# Design review: an antibody Fv against an adenine-specific DNA-methyltransferase

The target is a site-specific DNA-methyltransferase (adenine-specific) from Bradyrhizobium, possibly one domain of it.

Target sequence: MTNTDLIEQSFAIAWSVLERTGELGEPNWSANFLLDEIIERFRCGERRRLVLSNYAIDAYRRQPIKLVS

Starting binder, an antibody Fv with heavy (VH) and light (VL) variable domains, each numbered sequentially: VH: QVQLQESGPGLVKPSETLSLTCTVSGYPIKRGDLWGWIRQPPGKGLEWIGSILGREITEYNPSLKTRVTISVDTSKNQFSLKLSSVTAADTAVYYCARIRRTFSPKLSRLIAIFEIWGQGTMVTVSS VL: QSALTQPPSASGSPGQSVTISCTGTSSDVGLINAISWYQQHPGKAPKLMIYEVSKRPSGVPDRFSGSKSGNTASLTVSGLQAEDEADYYCSSNLDLLTHVFGGGTKLTVL

Computed backbone of the complex, before any changes:
Amino acid sequence: MTNTDLIEQSFAIAWSVLERTGELGEPNWSANFLLDEIIERFRCGERRRLVLSNYAIDAYRRQPIKLVS
Amino acid sequence: QVQLQESGPGLVKPSETLSLTCTVSGYPIKRGDLWGWIRQPPGKGLEWIGSILGREITEYNPSLKTRVTISVDTSKNQFSLKLSSVTAADTAVYYCARIRRTFSPKLSRLIAIFEIWGQGTMVTVSS
Amino acid sequence: QSALTQPPSASGSPGQSVTISCTGTSSDVGLINAISWYQQHPGKAPKLMIYEVSKRPSGVPDRFSGSKSGNTASLTVSGLQAEDEADYYCSSNLDLLTHVFGGGTKLTVL
Repeated sequence: MTNTDLIEQSFAIAWSVLERTGELGEPNWSANFLLDEIIERFRCGERRRLVLSNYAIDAYRRQPIKLVS
Repeated sequence: QVQLQESGPGLVKPSETLSLTCTVSGYPIKRGDLWGWIRQPPGKGLEWIGSILGREITEYNPSLKTRVTISVDTSKNQFSLKLSSVTAADTAVYYCARIRRTFSPKLSRLIAIFEIWGQGTMVTVSS
Repeated sequence: QSALTQPPSASGSPGQSVTISCTGTSSDVGLINAISWYQQHPGKAPKLMIYEVSKRPSGVPDRFSGSKSGNTASLTVSGLQAEDEADYYCSSNLDLLTHVFGGGTKLTVL
């Protein structure tokens, strides 16, 4: 498994969780936010897929959600 | 506006290392950014060389991967290409590019495209 | 190997429409869904014309359009103008960092 595979799989898990719970806001912003959080934790040494995904989920849940009518 | 400019020697001897730098203007390089190198031999098509995500995560064209290194220097706002052990087959125009990532909800996948290109620099490997 | 195949050339007369194809293998269905198209004039860098099969970036004329059917993506140039004479490349990403280009199509305006 490449580092790219780990990052994409961690993102896919985080996305699926937040999608299922109805928490996702604007898709491009949400995807970039989750990916940036995963990359930052990966840079700090984390290599466990579920830990990366949970970190991103927790970070996302702390953000105000912009509602676009 | 983001602009990219390649720089480096236009002539490289066989067996030596080709070394190019891409200077990014109008945008500070950030940890989550995607950058790429593409080349085009004279009269031929575009060939992806490799990409870098942030500073640590790289993928390279399998045909080149044993000879290629891509790196980022955030203090200089640059990213670089090194291609070792060059031959005449490595003669090409070399482009740097900013890769824009997006997510497609309909496709449930991450998409990456070459949004902004440098103007290109010709590198000749003389034999 | 998984690749994108383009015809080497295409042609049309001013005012006509021309379509350039980009075909993957059946194992690369996700590859075709993410197709982008690049226009390259001689001596110039490529320019993004179409992404995600059919989306146009700001500043690209609407006479450039994209579509797909099965395992083939298509770029259509309508109202052909002399300035459309260029090389056209399709491209896609296999993952976030990994890319492939088609072989390119030289479009000639007759």

Every structure and every binding effect described here was computed, not observed in an experiment.

## 1. VH E56A and VH L110I

The first candidate carried two VH edits, E56A in CDR-H2 and L110I in CDR-H3. Together they were expected to leave binding as is, so the best design so far was unchanged. E56 had rested against the target's R43, and alanine lost that contact. L110 had sat against the target's E8 and F11, while isoleucine leaned on L35 instead. The backbone of VH G54 gained a hydrogen bond to R43, but VH E59 lost its hydrogen bond to T4. These small gains and losses probably offset one another.

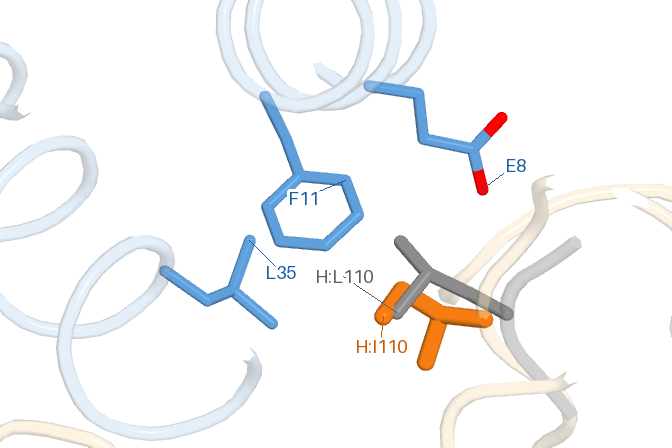
Close-up of VH L110I near target residues E8, F11 and L35, with the old side chain in gray, the new one in orange and the target's residues in blue. Throughout, dashed lines are the polar contacts of just the one model drawn; some don't hold up in repeat predictions, and the text doesn't count them.

## 2. VH T102S, VL D95S and VL L97Y

This candidate combined T102S in CDR-H3 with D95S and L97Y in CDR-L3. The edited form was predicted to grip the target less tightly, and it was not carried forward. D95 had sat against the target's T4, although close to the acidic D5 and E8. Serine removed that clash of charge but kept only a faint contact with E8. Y97 still lay against T4, as L97 had, and position 102 went from a slight touch on N28 to none. The lost contact at position 95 may have mattered more than the relieved repulsion, but the three edits were not separated.

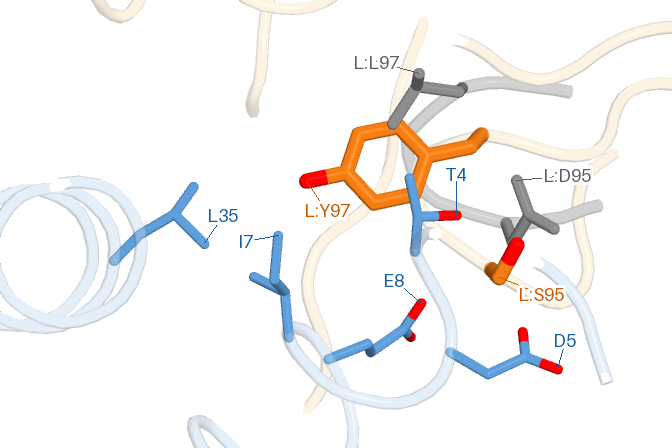
Close-up of VL D95S and VL L97Y near target residues T4, D5, I7, E8 and L35.

## 3. VH G32A

This candidate made one edit, G32A in CDR-H1. The interaction made by the variant was predicted to keep the strength of the best design so far, which stayed in place. Glycine had only grazed the target's D36 and I39, and alanine did the same. Two contacts elsewhere dropped out, VH E56 with R43 and VH P105 with P27. A single added methyl group is a small change, which fits the flat result.

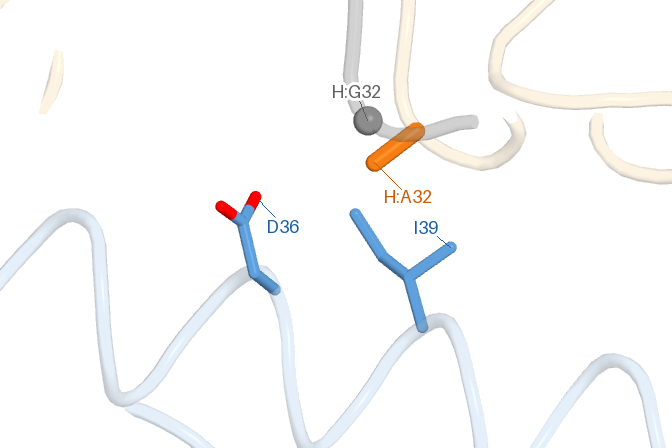
Close-up of VH G32A near target residues D36 and I39.

## 4. VH E56W, VH R101L and VL D95G

Three edits came together here: E56W in CDR-H2, R101L in CDR-H3 and D95G in CDR-L3. With them made, the binder was predicted to bind the target worse, and the best design so far was kept. W56 still lay against the target's R43, as E56 had. R101 had formed a salt bridge with D36, a hydrogen bond to N32 and a contact with L35, whereas L101 only brushed L35. G95 lost the contact with T4. Leucine cannot replace arginine's charge, a likely part of the loss, though the other edits may have contributed.

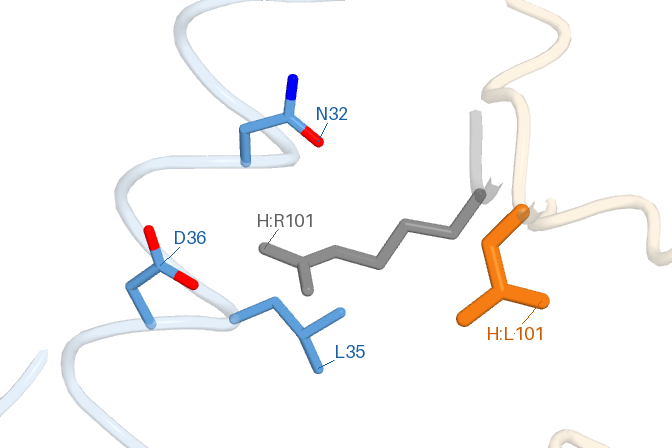
Close-up of VH R101L near target residues N32, L35 and D36.

## 5. VL L96I

This candidate made one edit, L96I in CDR-L3. Within the binder, the change was predicted to decrease affinity for the target, and it was dropped. L96 had made a backbone hydrogen bond to the target's E8 while its side chain lay against E8 and L35. Isoleucine kept the backbone bond but lost the side-chain contacts. The two residues are similarly greasy, so the difference in side-chain shape is the likelier cause.

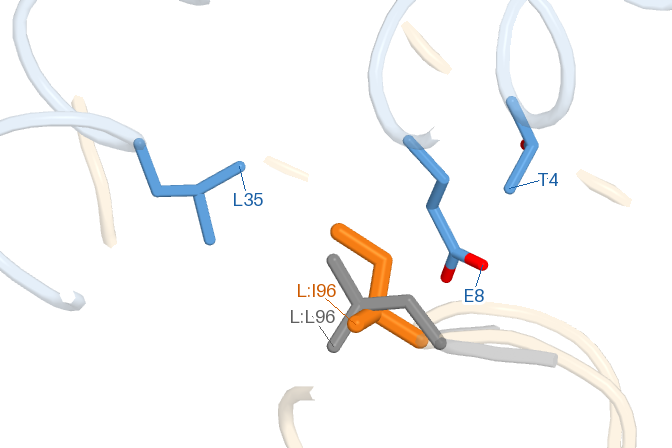
Close-up of VL L96I near target residues T4, E8 and L35.

## 6. VH L53F, VH E59S and VH F103M

This candidate joined L53F and E59S in CDR-H2 with F103M in CDR-H3. The set was expected to weaken binding, so none of it was retained. F53 covered the target's I39 much as L53 had. S59 lost the hydrogen bond that E59 had made to T4. M103 stayed against F11, W15 and A31, and its backbone gained a hydrogen bond to N28. The missing bond to T4 is one plausible cost, but the trial cannot say which edit was responsible.

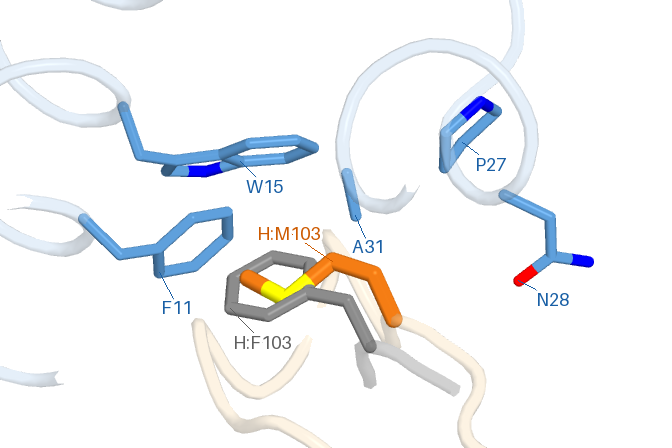
Close-up of VH F103M near target residues F11, W15, P27, N28 and A31.

## 7. VH S108R

This candidate made one edit, S108R in CDR-H3. The R108 form of the binder was predicted to grip the target more tightly, and it became the best design so far. S108 had made no lasting contact with the target. R108 formed a salt bridge with the target's E19, while VH P105 let go of P27. Pairing a positive side chain with an acidic residue that had no partner probably explains the gain.

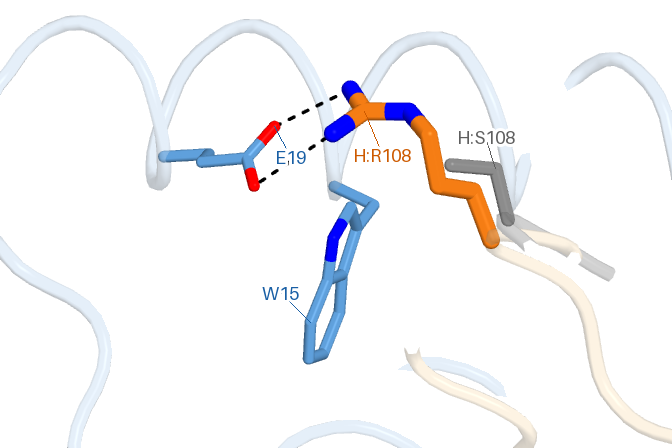
Close-up of VH S108R near target residues W15 and E19.

## 8. VH F103L

This candidate, built on the design with R108, changed only F103 in CDR-H3 to leucine. The interaction made by the variant was predicted to lose a great deal of strength against the best design so far, which stayed as it was. F103 had lain against the target's F11, W15 and A31, and L103 touched the same three residues. The contact list therefore does not explain the drop. Leucine is greasy but has no aromatic ring, which may matter beside F11 and W15.

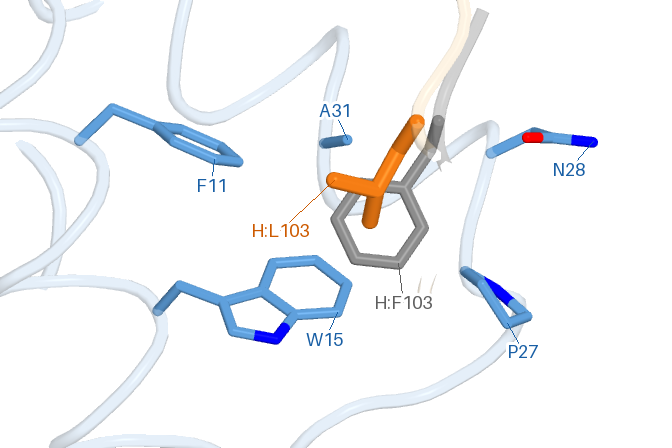
Close-up of VH F103L near target residues F11, W15, P27, N28 and A31.

## 9. VH E56K, VH R101N and VH T102S

Three VH edits were combined: E56K in CDR-H2, with R101N and T102S in CDR-H3. If made, they were predicted to leave the binder holding the target far worse, and they were rejected. Before the change, E56 sat against the target's R43, and R101 engaged N32, L35 and D36; T102 had no lasting contact. The new complex was not modelled reliably enough to describe its contacts. One possible factor is charge, since K56 would put a positive group near R43 while N101 gives up the one facing D36.

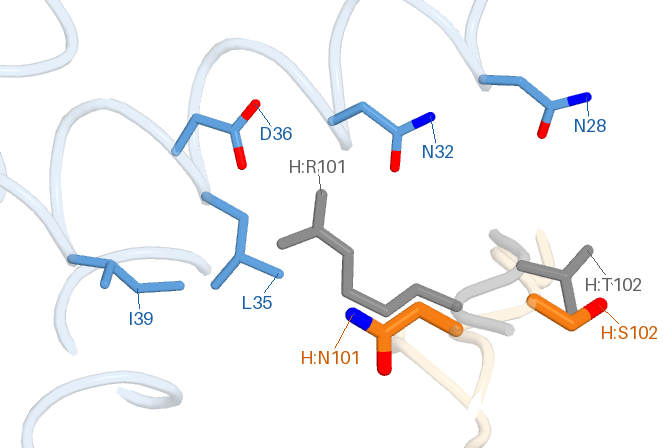
Close-up of VH R101N and VH T102S near target residues N28, N32, L35, D36 and I39.

## 10. VH R108D, VH L110I and VL L96F

This candidate put R108D and L110I in CDR-H3 together with L96F in CDR-L3. The combination was predicted to decrease affinity for the target by a large margin, and the best design so far remained. R108 had formed the salt bridge with the target's E19; D108 only skimmed W15. I110 kept L110's contacts with F11 and L35. F96 held the backbone bond to E8 but moved from L35 towards T4 and I7. Losing the charge pair with E19 is a likely contributor, not a proven sole cause.

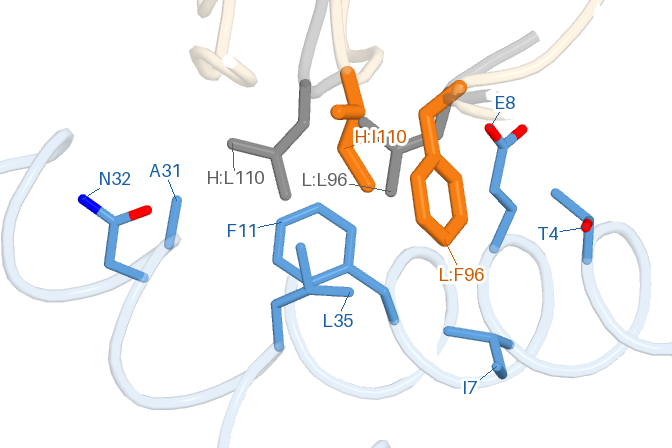
Close-up of VL L96F and VH L110I near target residues T4, I7, E8, F11, A31, N32 and L35.

## 11. VH G32F and VH R101T

This candidate paired G32F in CDR-H1 with R101T in CDR-H3. The pair was expected to weaken binding severely, and it was not adopted. F32 gained contacts with the target's D36, I39 and E40, where glycine had made only light ones. T101 lost everything R101 had offered: the salt bridge with D36, the hydrogen bond to N32 and the contact with L35. VH E59 also lost its bond to T4. The added bulk at 32 apparently did not make up for these polar losses.

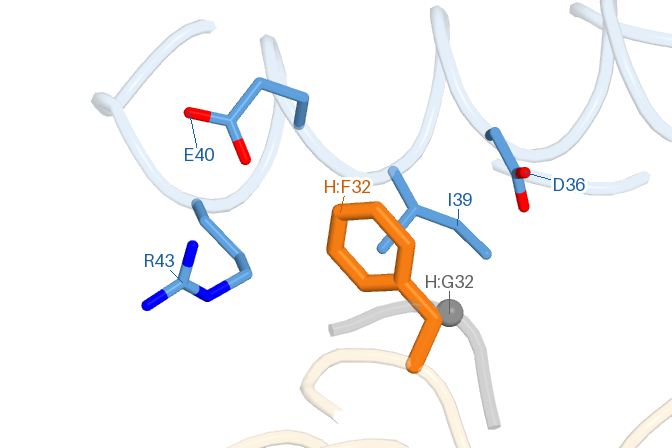
Close-up of VH G32F near target residues D36, I39, E40 and R43.

## 12. VH G32N and VH R101I

This candidate paired G32N in CDR-H1 with R101I in CDR-H3. The edited form was predicted to grip the target just as tightly, so the best design so far stood. N32 formed hydrogen bonds to the target's D36, E40 and R43 and settled against I39. I101 kept the contact with L35 but lost the salt bridge with D36 and the hydrogen bond to N32. The new polar contacts from position 32 may have paid for those lost at 101.

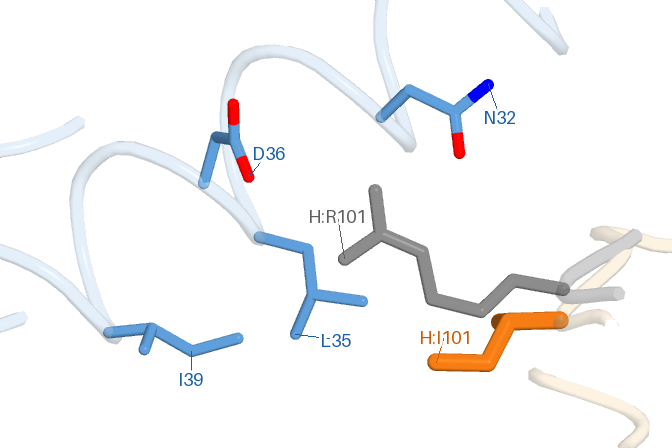
Close-up of VH R101I near target residues N32, L35, D36 and I39.

## 13. VH G32A and VH E56I

This candidate combined G32A in CDR-H1 with E56I in CDR-H2. Its interaction with the target was predicted to gain a great deal of strength over the best design so far, and both edits were carried forward. A32 now sat firmly against the target's D36 and I39. E56 had touched only R43, while I56 covered both F42 and R43. The backbone of VH G54 also gained a hydrogen bond to R43. A greasy side chain suits F42 better than a charged one, a likely part of the gain. G32A alone had made no difference earlier, before R108 was present, so E56I or the pairing may matter most.

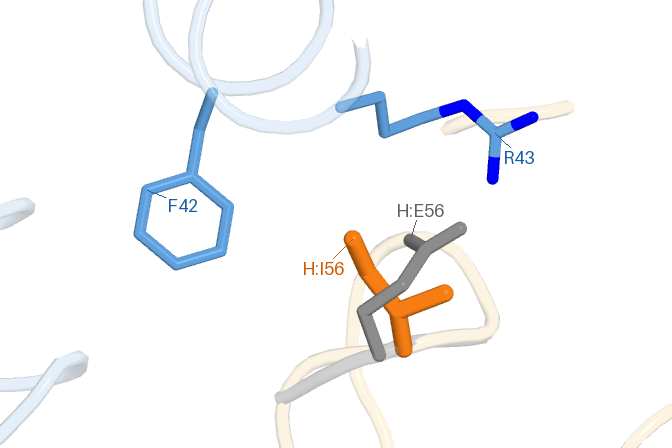
Close-up of VH E56I near target residues F42 and R43.

## 14. VH I57M

This candidate, built on the design with A32, I56 and R108, changed only I57 in CDR-H2 to methionine. With that edit made, the binder was predicted to bind the target far worse, and I57 was kept. I57 had rested against the target's I7 and F42; M57 held both and reached N3 as well. However, VH E59 lost its hydrogen bond to T4, and the backbone of VH G54 lost its bond to R43. Methionine is more flexible than isoleucine, and may have held this patch less firmly.

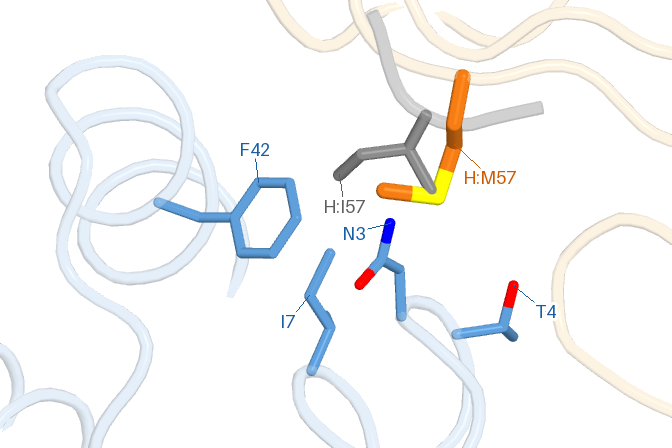
Close-up of VH I57M near target residues N3, T4, I7 and F42.

## 15. VH R31Y, VH G54M and VH L110S

Three VH edits were made at once: R31Y in CDR-H1, G54M in CDR-H2 and L110S in CDR-H3. Together they were predicted to decrease the binder's affinity for the target greatly, and all were discarded. R31 had formed a salt bridge with the target's E40, the backbone of G54 a hydrogen bond to R43, and L110 contacts with A31 and L35. The new arrangement could not be modelled with confidence, so its contacts are unknown. Y31 has no positive charge to offer E40, which is one possible cost.

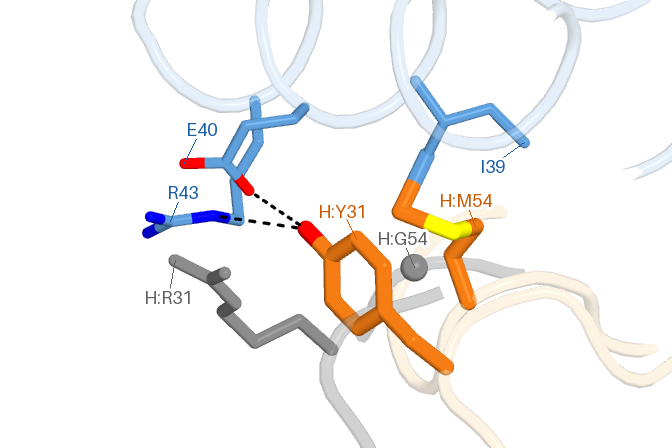
Close-up of VH R31Y and VH G54M near target residues I39, E40 and R43.

## 16. VH A32R

This candidate changed only A32 in CDR-H1, to arginine. The edit was expected to weaken binding strongly, and A32 was retained. A32 had sat against the target's D36 and I39. R32 formed a salt bridge with D36 but lost the contact with I39. A new charge pair did not rescue the design, and the contacts only partly explain why; arginine's much larger size at a spot that suited alanine may be the problem.

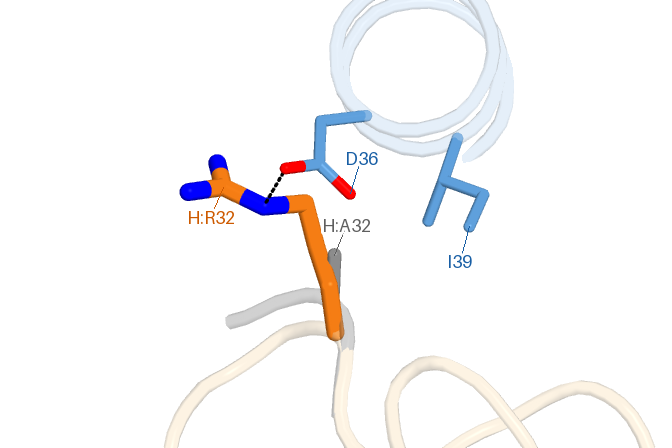
Close-up of VH A32R near target residues D36 and I39.

## 17. VH R55G, VL P57H and VL H99T

This candidate combined R55G in CDR-H2 with P57H in CDR-L2 and H99T in CDR-L3. The edited form was predicted to grip the target more tightly, and it became the best design so far. R55 had held its positive charge close to the target's R43; G55 only grazed that residue. Neither VL position made lasting contact before or after. Removing the repulsion between two arginines is a reasonable explanation, although the VL edits were never tested apart from it.

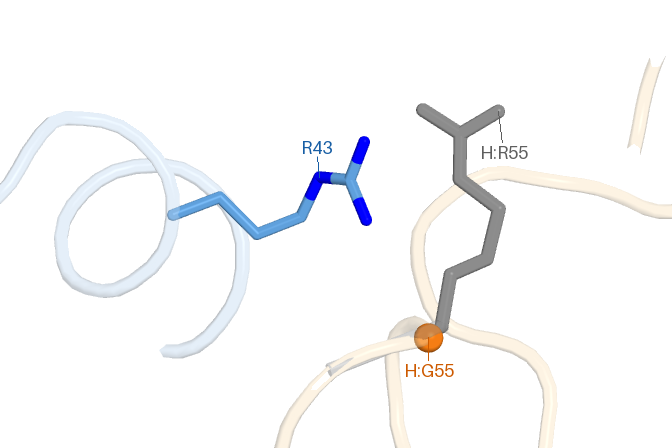
Close-up of VH R55G near target residue R43.

## The best design overall

The candidate from trial 17 was the best overall, and was predicted to bind far better than the starting design. It carries VH G32A, R55G, E56I and S108R, with VL P57H and H99T.

Final binder sequence: VH: QVQLQESGPGLVKPSETLSLTCTVSGYPIKRADLWGWIRQPPGKGLEWIGSILGGIITEYNPSLKTRVTISVDTSKNQFSLKLSSVTAADTAVYYCARIRRTFSPKLRRLIAIFEIWGQGTMVTVSS VL: QSALTQPPSASGSPGQSVTISCTGTSSDVGLINAISWYQQHPGKAPKLMIYEVSKRHSGVPDRFSGSKSGNTASLTVSGLQAEDEADYYCSSNLDLLTTVFGGGTKLTVL

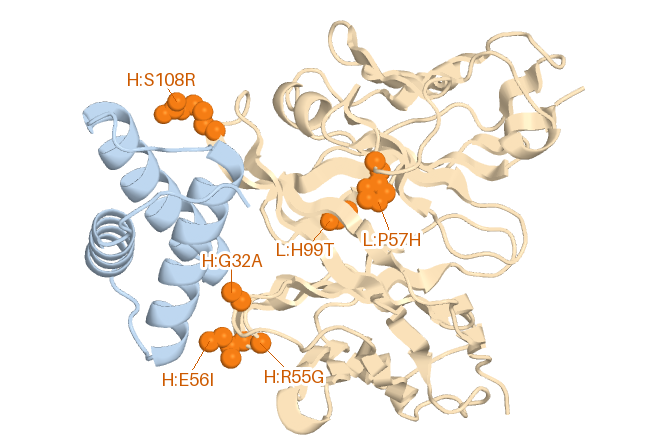
The whole final complex, with the target in pale blue, the binder in pale orange and the side chains that differ from the start as orange spheres.

## What this target wants from a binder

The predictions favor a greasy centre with well-placed charges around it. In CDR-H3, position 103 wants phenylalanine against the target's F11 and W15: leucine alone was much worse, and methionine did poorly in a mixed set. In CDR-H2, position 57 wants isoleucine against I7 and F42. In CDR-L3, position 96 wants leucine against E8 and L35, since even isoleucine cost binding.

For charge, arginine at VH 108 suits E19. Arginine at VH 101 pairs with D36 and is worth keeping; most sets that replaced it fared worse, though one broke even when asparagine at 32 supplied new polar contacts. R31, facing E40, is also best left alone, although it was changed only within a failed set.

Around the target's R43, the predictions favor less positive charge from CDR-H2. Isoleucine at 56 and glycine at 55 both appeared in improved designs, while lysine at 56 appeared in a poor one, always alongside other edits. At VH 32, alanine is the safe choice: arginine was much worse, and phenylalanine failed in a pair.

The main things to avoid are swapping a well-fitted greasy side chain for a near relative, and assuming that a new contact means a better binder. M57 and R32 each gained a contact and were still predicted to bind far worse. VL D95 deserves caution too: it lies near acidic D5, yet both sets that removed it did worse. Testing it alone would settle what those sets could not.